# Reading a nanobody interface on a Gemella DUF953 protein

The target is a DUF953 domain-containing protein from an unclassified Gemella, possibly just one domain of it: MMQTFEENIKNFLKIISDDAQNKLSTEEGAIVFVGRSSCPFCRKFAPKLKNVVDQLEKNVYFVDSENVFDNNLVSFREKYNIKTVPALLILKNNEVKVVMDSSLSEKEIENFILA

The starting binder is a nanobody of 118 residues: QVQLVESGGGLVQAGGSLRLSCAASRSDFSTYYIGWYRQAPGKQRELVADISTDGIANYADSVKGRFTIARDNAKNTAYLQMNSLKPEDTAVYYCNAMRDGPDPSELWGQGTQVTVSS

Co-folded model of the target and the binder:
């Protein structure tokens, strides 16, 4: 019965924090999701994010906050003030927007991405 | 300032039991989901068990039936009862507290070593 975190993120593009930092500096509209399967709030958030980006036909970059091989993870989270997971980030108009709220509805997630 | 302190780790023979405690210095302890994670050398940290604010517990398959998570909000403390310990349970065990919503927060303890000898 694992509607699993992994199933919900299977179409996301898994990257390390260095790559995510580059995307958030250079790729207008880049969407980055930071989370981990062991977090109950990430498990609540991921299916909502999946439904929204599937409908919008947009790609999401995923950074695993439990990846012990991601050596820049701490610095990356400090740079964007990512205090908790799940976190959703987007580069819009040369500015990175960040939200950390698993209780957002699908409509609120859509509004965050499109605003 | 340390806000979560684990205790109760140590050396135990296979088949034995240990009880870990996670004491919080915060009066808002009851608003947090509490989790126990473990990390063996060279492995990724993995969730062992968590318990919601309402007392709903979840367990990793590897510990189901052997470990029990509990919380005592009056004492700002969570517990992990570990029975039928195996050498594979050897790890540093960490307490995690997470809160979602308008005032999100995540806290980690320093870890306590559990060593299970054959």
């Amino acid at each position: 019965m694992m509607q699993t975190f992994e199933e919900n993120i299977k179409n996301f593009l898994k990257i390390i924090s260095d790559d995510a930092q580059n995307k958030l500096s250079t790729e207008e509209g880049a969407i980055v999701f930071v989370g981990r399967s062991s977090c109950p709030f990430c498990r609540k958030f991921a299916p909502k994010l999946k439904n929204v980006v599937d409908q919008l036909e947009k790609n999401v970059y995923f950074v695993d906050s439990e990846n012990v091989f991601d050596n820049n993870l701490v610095s990356f989270r400090e740079k964007y003030n990512i205090k908790t997971v799940p976190a959703l980030l987007i580069l819009k108009n040369n500015e990175v927007k960040v939200v950390m709220d698993s209780s957002l509805s699908e409509k609120e997630i859509e509004n965050f991405i499109l605003a | 300032q340390v806000q979560l302190v684990e205790s109760g780790g140590g050396l135990v023979q296979a088949g034995g039991s240990l009880r870990l405690s996670c004491a919080a210095s915060r009066s808002d302890f009851s608003t947090y989901y509490i989790g126990w994670y473990r990390q063996a050398p060279g492995k990724q940290r993995e969730l062992v068990a968590d318990i919601s604010t309402d007392g709903i517990a979840n367990y990793a398959d590897s510990v189901k039936g052997r470990f029990t998570i509990a919380r005592d909000n009056a004492k700002n403390t969570a517990y992990l009862q570990m029975n039928s310990l195996k050498p594979e349970d050897t790890a540093v065990y960490y307490c995690n507290a997470m809160r979602d919503g308008p005032d999100p927060s995540e806290l980690w303890g320093q870890g306590t070593q559990v060593t299970v000898s054959s």

Residues are numbered sequentially along each chain, without an antibody numbering scheme. The site includes the target's R36, S38 and C39 in a loop, followed by helical P40 and F41. Around them lie R77 in a helix and three further stretches, E66–F69, K83–P86 and M100–S103. The nanobody approaches with CDR1, CDR2, CDR3 and part of its framework.

Every structure here, and every shift in binding for better or worse, is a computed prediction that no measurement has confirmed. Each trial makes one mutation in the baseline, the best design up to that point.

## Opposite the target's R36–F41 stretch

What happens with N96Y, at the base of the binder's CDR3? The variant ranks far worse, and the starting design remains the baseline. The asparagine only grazes the target's R36, while with tyrosine the model cannot place the binder with confidence. There are no reliable new contacts to inspect, but a large ring may simply not fit here. A residue that touches little does not necessarily have room to grow.

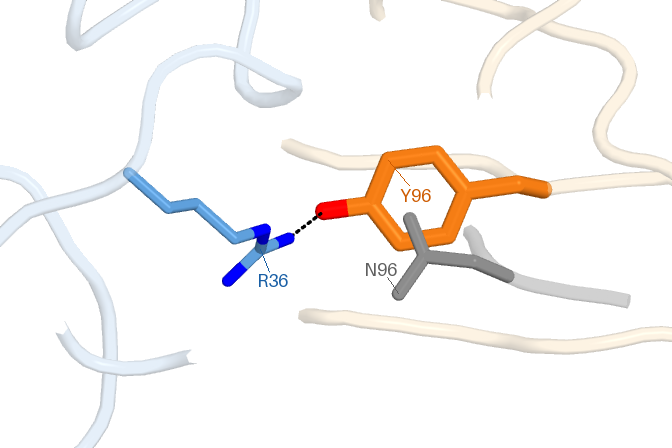
Binder mutation N96Y beside target R36, with the old side chain gray, the new one orange and target residues blue. The close-ups each come from a single predicted structure, whose polar contacts are dashed; the text follows the consensus of the predictions, so the two can differ.

How about Y33L, in CDR1? This design is far superior by the score and becomes the baseline. Tyrosine and leucine both rest against the target's P40 and F41, so the visible changes lie elsewhere. Binder G101 gains a backbone-to-backbone hydrogen bond with target M100, and binder P104 now packs against target K83 and M100. Meanwhile, binder Y37 loses its bond to the backbone of target S38, and binder D100 loses a salt bridge with target K44. Leucine plausibly covers the same nonpolar patch with less bulk, letting CDR3 settle differently.

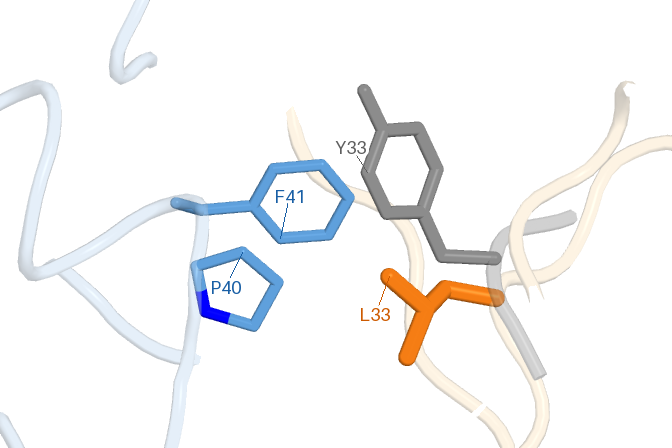
Binder mutation Y33L with target P40 and F41.

## CDR3 and CDR2

What does P104G do to the later part of CDR3? It ranks better, so the baseline now carries both Y33L and P104G. The proline lies against target K83, T84 and M100, whereas glycine just brushes K83 and T84. In exchange, the backbone of binder R99 forms a hydrogen bond with target T84, and the framework's Q39 and Q44 gain packing against target V68 and N67, respectively. Glycine permits backbone angles that proline forbids, and that freedom may be worth more than the local packing it gives up.

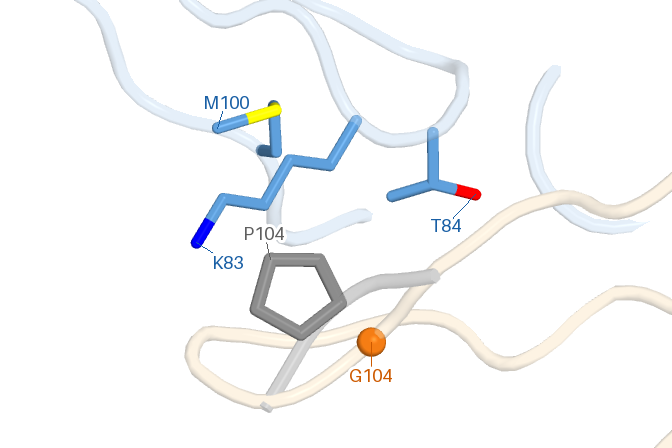
Binder mutation P104G with target K83, T84 and M100.

Does N96Y behave differently on this new baseline? Once again the variant is far inferior by the score, and it is set aside. As before, an asparagine in faint contact with target R36 gives way to a tyrosine for which no dependable pose emerges. The same result in two backgrounds suggests that the difficulty is local to position 96.

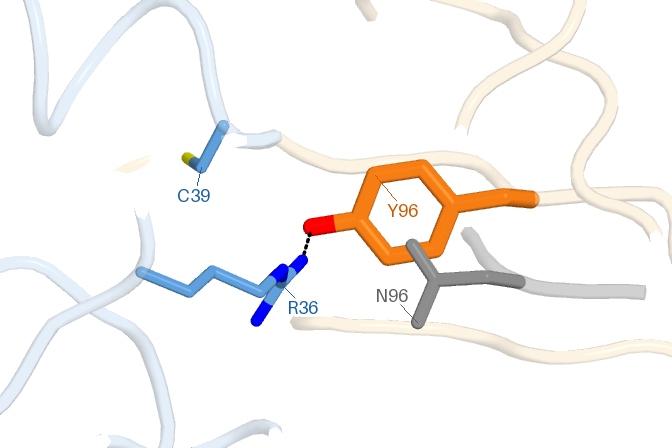
Binder mutation N96Y with target R36 and C39.

What if D100R reverses a charge in the middle of CDR3? By the model, this variant is far less likely to bind, and the baseline keeps its aspartate. That aspartate packs against target F41 and S102 and hydrogen-bonds to both the backbone and the side chain of S102, although it sits near the similarly charged target D101. Arginine retains the F41 contact but loses the S102 bonds and brings its positive charge close to target K44. Binder Q44 also stops packing against target N67. The mutation appears to swap one repulsion for another while giving up good hydrogen bonds.

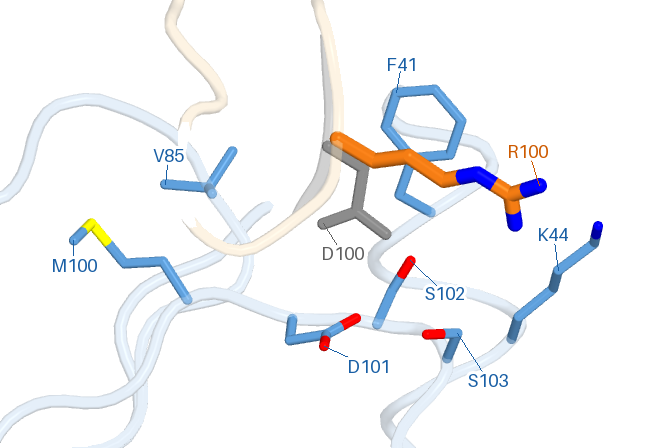
Binder mutation D100R with target residues including F41, K44, D101 and S102.

And D50I, over in CDR2? It ranks worse and is not kept. The aspartate, which forms a salt bridge with target R43 in the starting design, makes only glancing contact with target S38 and P40 in the current baseline. Isoleucine packs against P40, and binder N96 gains a hydrogen bond to target R36. These apparent gains do not explain the result, which is a caution against judging a design by added contacts alone.

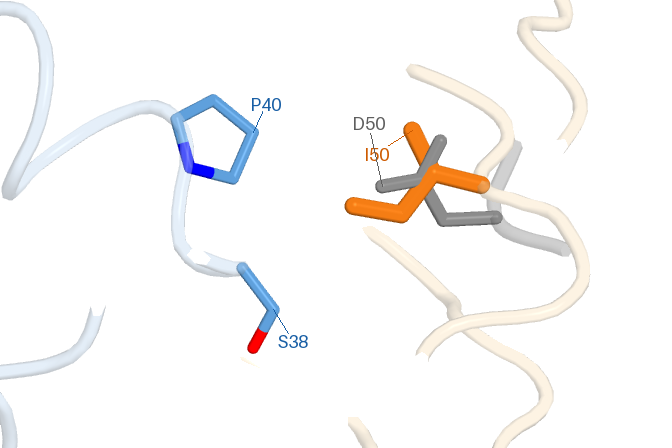
Binder mutation D50I with target S38 and P40.

## From the tip of CDR3 to its end

How does the tip of the loop respond to P102Y? The design is far inferior by the score, leaving the baseline as it is. The binder's proline lightly touches target M100 and D101. Tyrosine, despite its size, manages only a slight contact with M100, and binder Q44 loses its packing against target N67. Either the ring is awkward here or the loop depends on proline's constrained backbone, and this trial alone cannot tell the two apart.

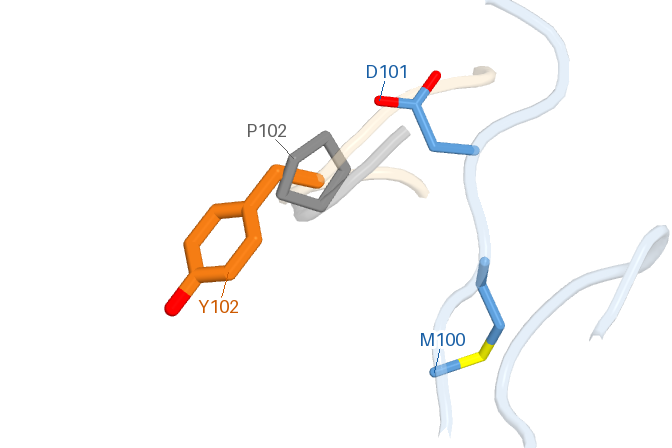
Binder mutation P102Y with target M100 and D101.

What about P102V, a much smaller replacement? It too ranks far worse, and proline stays. Valine likewise only skims target M100 and loses the light touch on target D101, while binder Q39 no longer packs against target V68. Since a small and a large side chain both fare badly, bulk is an unlikely explanation. More probably, proline holds the turn in a useful shape. Its value depends on where it sits, given that the design improves when the proline at binder position 104 is removed.

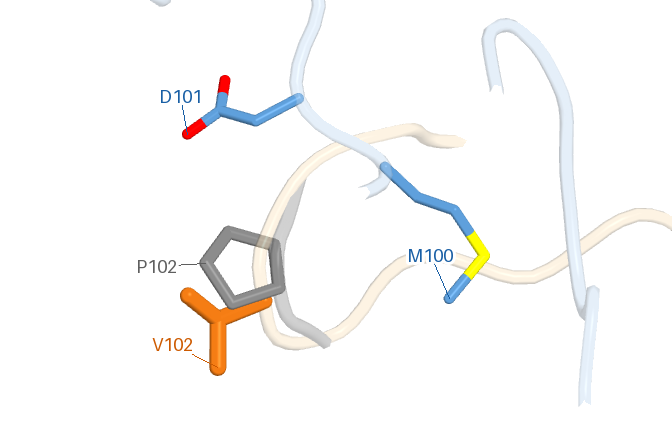
Binder mutation P102V with target M100 and D101.

What follows from D100E, which keeps the charge and adds one methylene? The model finds it less likely to bind, so the baseline is unchanged. Glutamate preserves the packing on target F41 and S102 and the hydrogen bonds to S102, but now also presses against the negatively charged target D101. The binder's R99 and G101 lose their backbone bonds to target T84 and M100, and packing against T84 passes from binder E106 to M98. The longer side chain seems to keep its own partners by displacing the loop around it. Together with D100R, this suggests that both length and chemistry matter here.

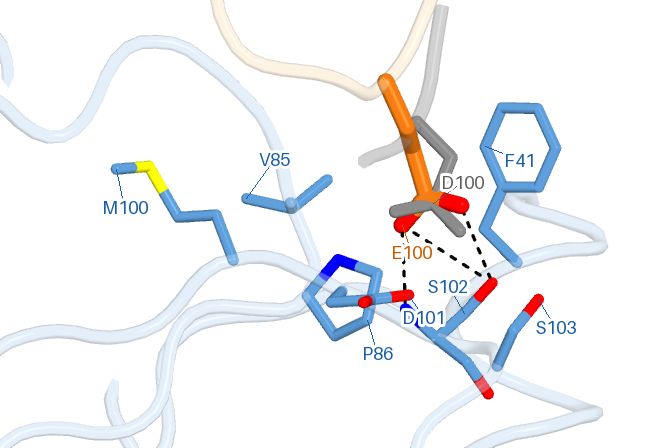
Binder mutation D100E with target residues including F41, M100, D101 and S102.

Next, what is the effect of E106Y, near the end of CDR3? The variant ranks far worse and is dropped. In the baseline, the glutamate forms salt bridges with target R36 and R77, shares a backbone hydrogen bond with target K83 and packs against T84. With tyrosine, the model finds no convincing placement for the binder. A neutral ring cannot replace a carboxylate's charge pairing with two arginines, so the likely reading is that an anchor has been removed.

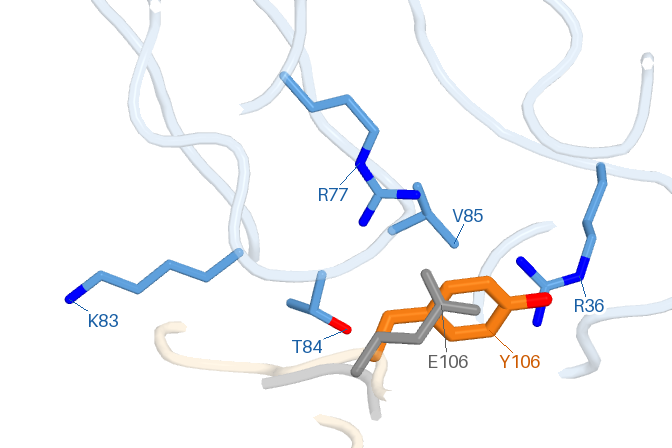
Binder mutation E106Y, with the variant laid onto the earlier design's pose, near target R36, R77, K83, T84 and V85.

## The F41 patch and its flanks

Where does M98L, early in CDR3, leave the design? It is superior by the score, and M98L joins Y33L and P104G in the baseline. Leucine packs against the same target residues as methionine, namely C39, F41 and V85. Binder N96 gains a hydrogen bond to target R36 and binder P102 now packs against target D101, while binder E106 gives up its packing on T84. A shorter, branched side chain with fewer conformations may suit this hydrophobic patch and allow its neighbors to sit closer.

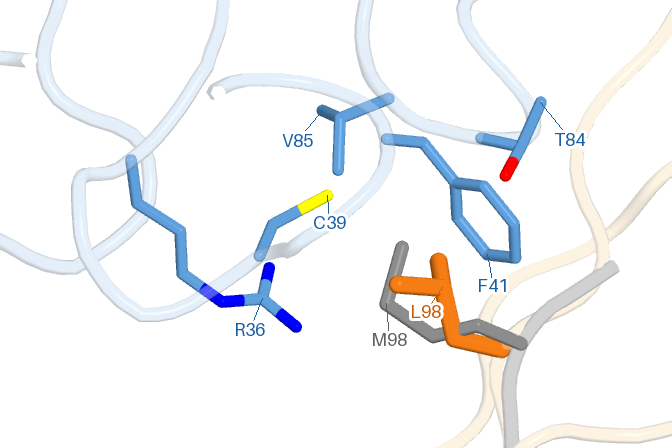
Binder mutation M98L with target R36, C39, F41, T84 and V85.

Does S105T, further along CDR3, make a difference? It ranks about level with the baseline, which keeps serine. The serine has only marginal contact with target K83 and T84, while threonine makes a hydrogen bond to the backbone of K83. The new bond brings no clear predicted benefit, perhaps because a bond at the edge of an interface largely replaces one that water could supply.

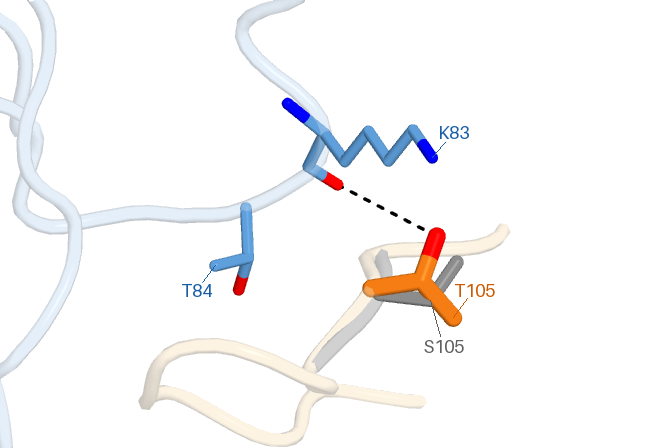
Binder mutation S105T with target K83 and T84.

What happens when L33Y restores the original CDR1 residue in the present background? The design becomes far less likely to bind, by the model, and leucine is retained. Both residues again pack against target P40 and F41. Binder L98 gains contact with target T84, but R99 and E106 lose their backbone bonds to target T84 and K83, and binder P102 stops packing against target D101. The comparison now favors leucine in both directions, and each time CDR3's contacts change. This supports the idea that position 33 influences how the neighboring loop is seated.

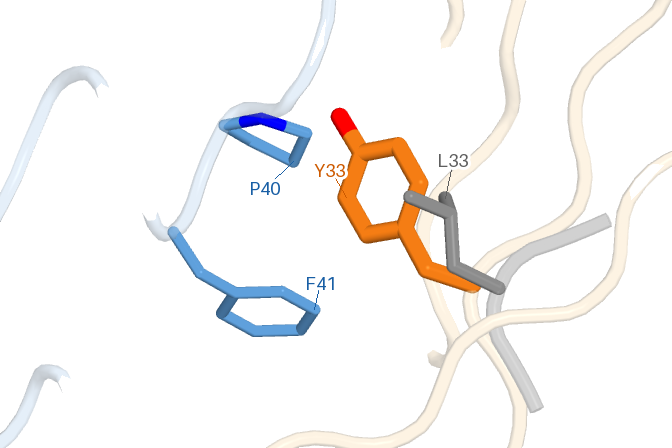
Binder mutation L33Y with target P40 and F41.

How does the base of CDR3 take N96W? The result is far inferior by the score, so the baseline stands. The asparagine's hydrogen bond to target R36 disappears, and tryptophan packs against target P40 instead. Other contacts shift with it. Binder L47 reaches P40, binder L98 reaches target T84, and binder Y37 bonds to the backbone of target S38 in place of its side chain. Binder Q39 loses its packing on target V68, and binder Q44 loses its hydrogen bond to N67. The indole seems to push the binder into a different seating, consistent with the crowding suspected for tyrosine.

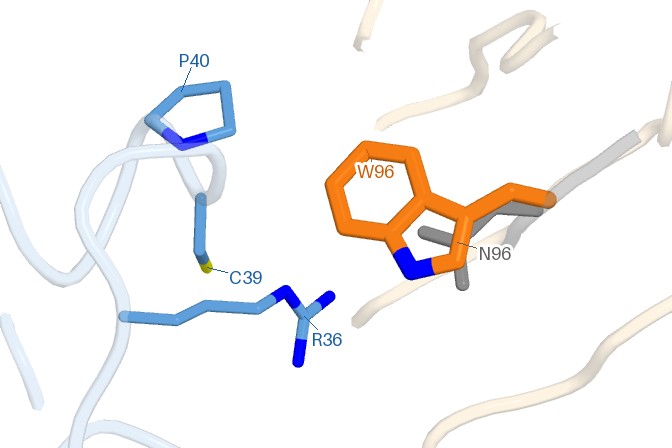
Binder mutation N96W, with the old binder laid onto the new pose, near target R36, C39 and P40.

## CDR3 along target C39–F41, K83–V85 and M100–D101

What comes of G101D, near the tip of the binder's loop? It ranks worse, and glycine stays. The glycine's backbone hydrogen-bonds to the backbone of target M100. Aspartate loses this bond and makes only slight contact with target T84 and M100. Binder D100 is no longer close to the like charge of target D101, but that relief is apparently not enough. Having no side chain may be what lets glycine bring the two backbones together.

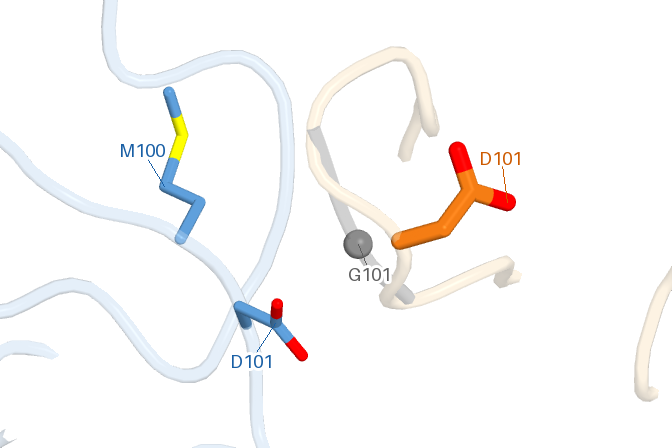
Binder mutation G101D with target M100 and D101.

Is L98I, a swap between isomers, any different from the baseline? By the model it is about equally likely to bind, and leucine is carried forward. Leucine packs against target C39, F41 and V85, whereas isoleucine keeps only F41, and binder P102 loses its packing on target D101. The contacts would suggest a decline and so do not account for the tie. A branched hydrophobic side chain against F41 may supply most of what this position needs.

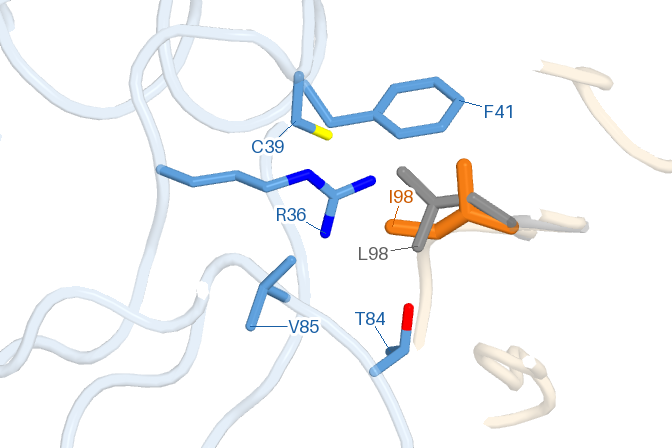
Binder mutation L98I with target R36, C39, F41, T84 and V85.

What does the loop make of G101W? This variant ranks far worse and is discarded. The baseline has its backbone bond between binder G101 and target M100, but the tryptophan variant yields no trustworthy pose at all. Aspartate and tryptophan differ greatly in chemistry, yet both are inferior to glycine and the larger does more harm. That pattern suggests tight space, a backbone shape that favors glycine, or both.

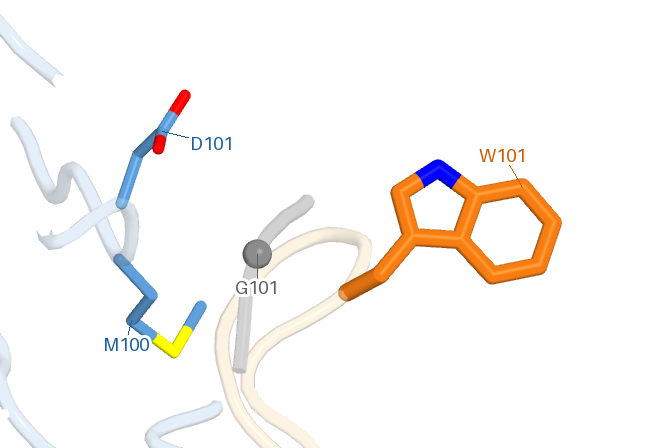
Binder mutation G101W, with the variant laid onto the earlier design's pose, near target M100 and D101.

How does the design fare with the added charge of S105E? It is inferior by the score, and the baseline does not change. Like serine, glutamate hardly touches target K83 and T84, and it forms no salt bridge with the lysine. Binder L98 and E106 gain packing against T84, but binder N96 loses its bond to target R36, R99 its backbone bond to T84, and binder P102 its packing on target D101. One possibility is that another negative charge beside binder E106 unsettles the loop.

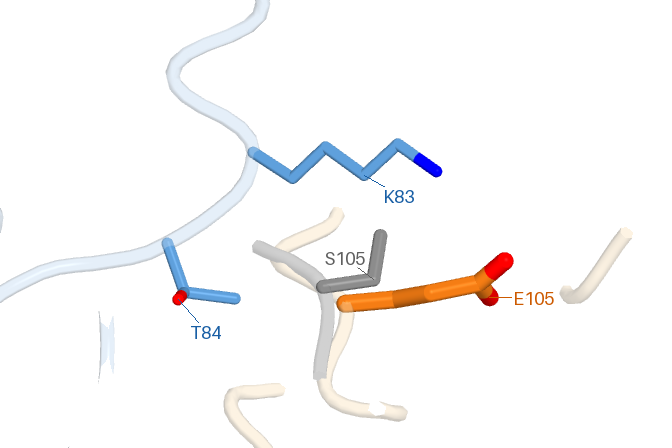
Binder mutation S105E with target K83 and T84.

And what of S105Q, similar in size but uncharged? It ranks about the same as the baseline, so serine remains. Glutamine stays at the fringe of target K83 and T84, just as serine does, and no contacts change elsewhere. With threonine and glutamine both tolerated, glutamate's charge looks a likelier cause of its result than its length.

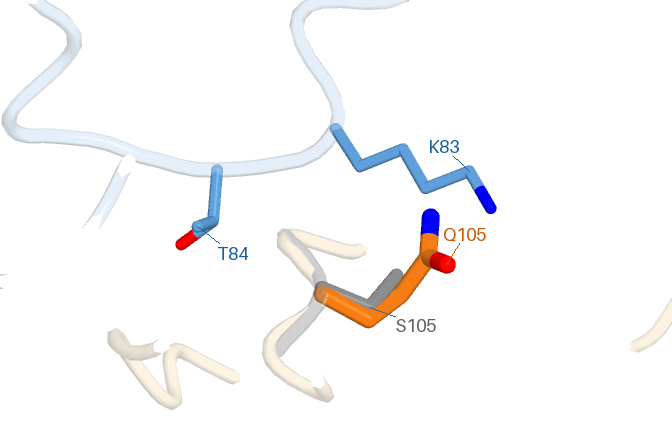
Binder mutation S105Q with target K83 and T84.

## The whole interface

The best design carries Y33L, M98L and P104G. It ranks far better than the start, and its interface is predicted with confidence.

Its sequence is: QVQLVESGGGLVQAGGSLRLSCAASRSDFSTYLIGWYRQAPGKQRELVADISTDGIANYADSVKGRFTIARDNAKNTAYLQMNSLKPEDTAVYYCNALRDGPDGSELWGQGTQVTVSS

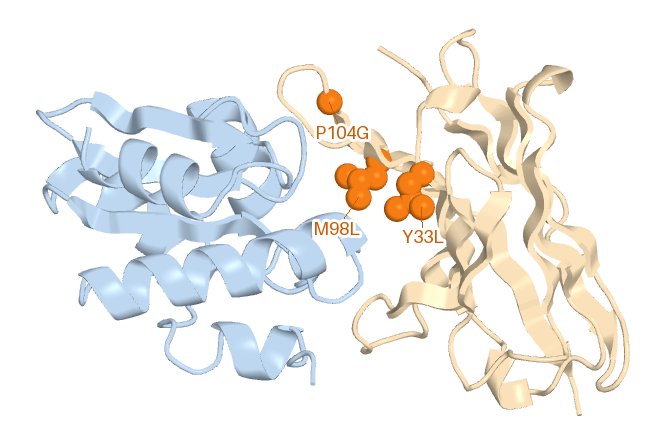
The whole final complex, with the target pale blue, the binder pale orange and the side chains that differ from the start as orange spheres.

So what does this target want from a binder? On its hydrophobic patch, the predictions favor medium-sized aliphatic side chains. Leucine at binder position 33 covers target P40 and F41, and leucine at 98 covers C39, F41 and V85, with isoleucine about as good there.

Around the patch, they favor well-placed polar groups. Binder E106 pairs with target R36 and R77, the small N96 bonds to R36, and the short D100 bonds to target S102. They also favor a CDR3 with G101, P102 and G104, in which binder R99, G101 and E106 make backbone hydrogen bonds to target T84, M100 and K83. In the framework, Y37 and L47 meet target S38, while Q39 and Q44 meet N67–F69, though no trial tests these positions.

The predictions argue against the aromatic replacements tried at binder positions 33, 96, 101, 102 and 106. They also disfavor arginine or glutamate at 100, aspartate at 101, valine at 102 and isoleucine at 50. Position 105 accepts each neutral polar residue tried, but glutamate is best avoided there.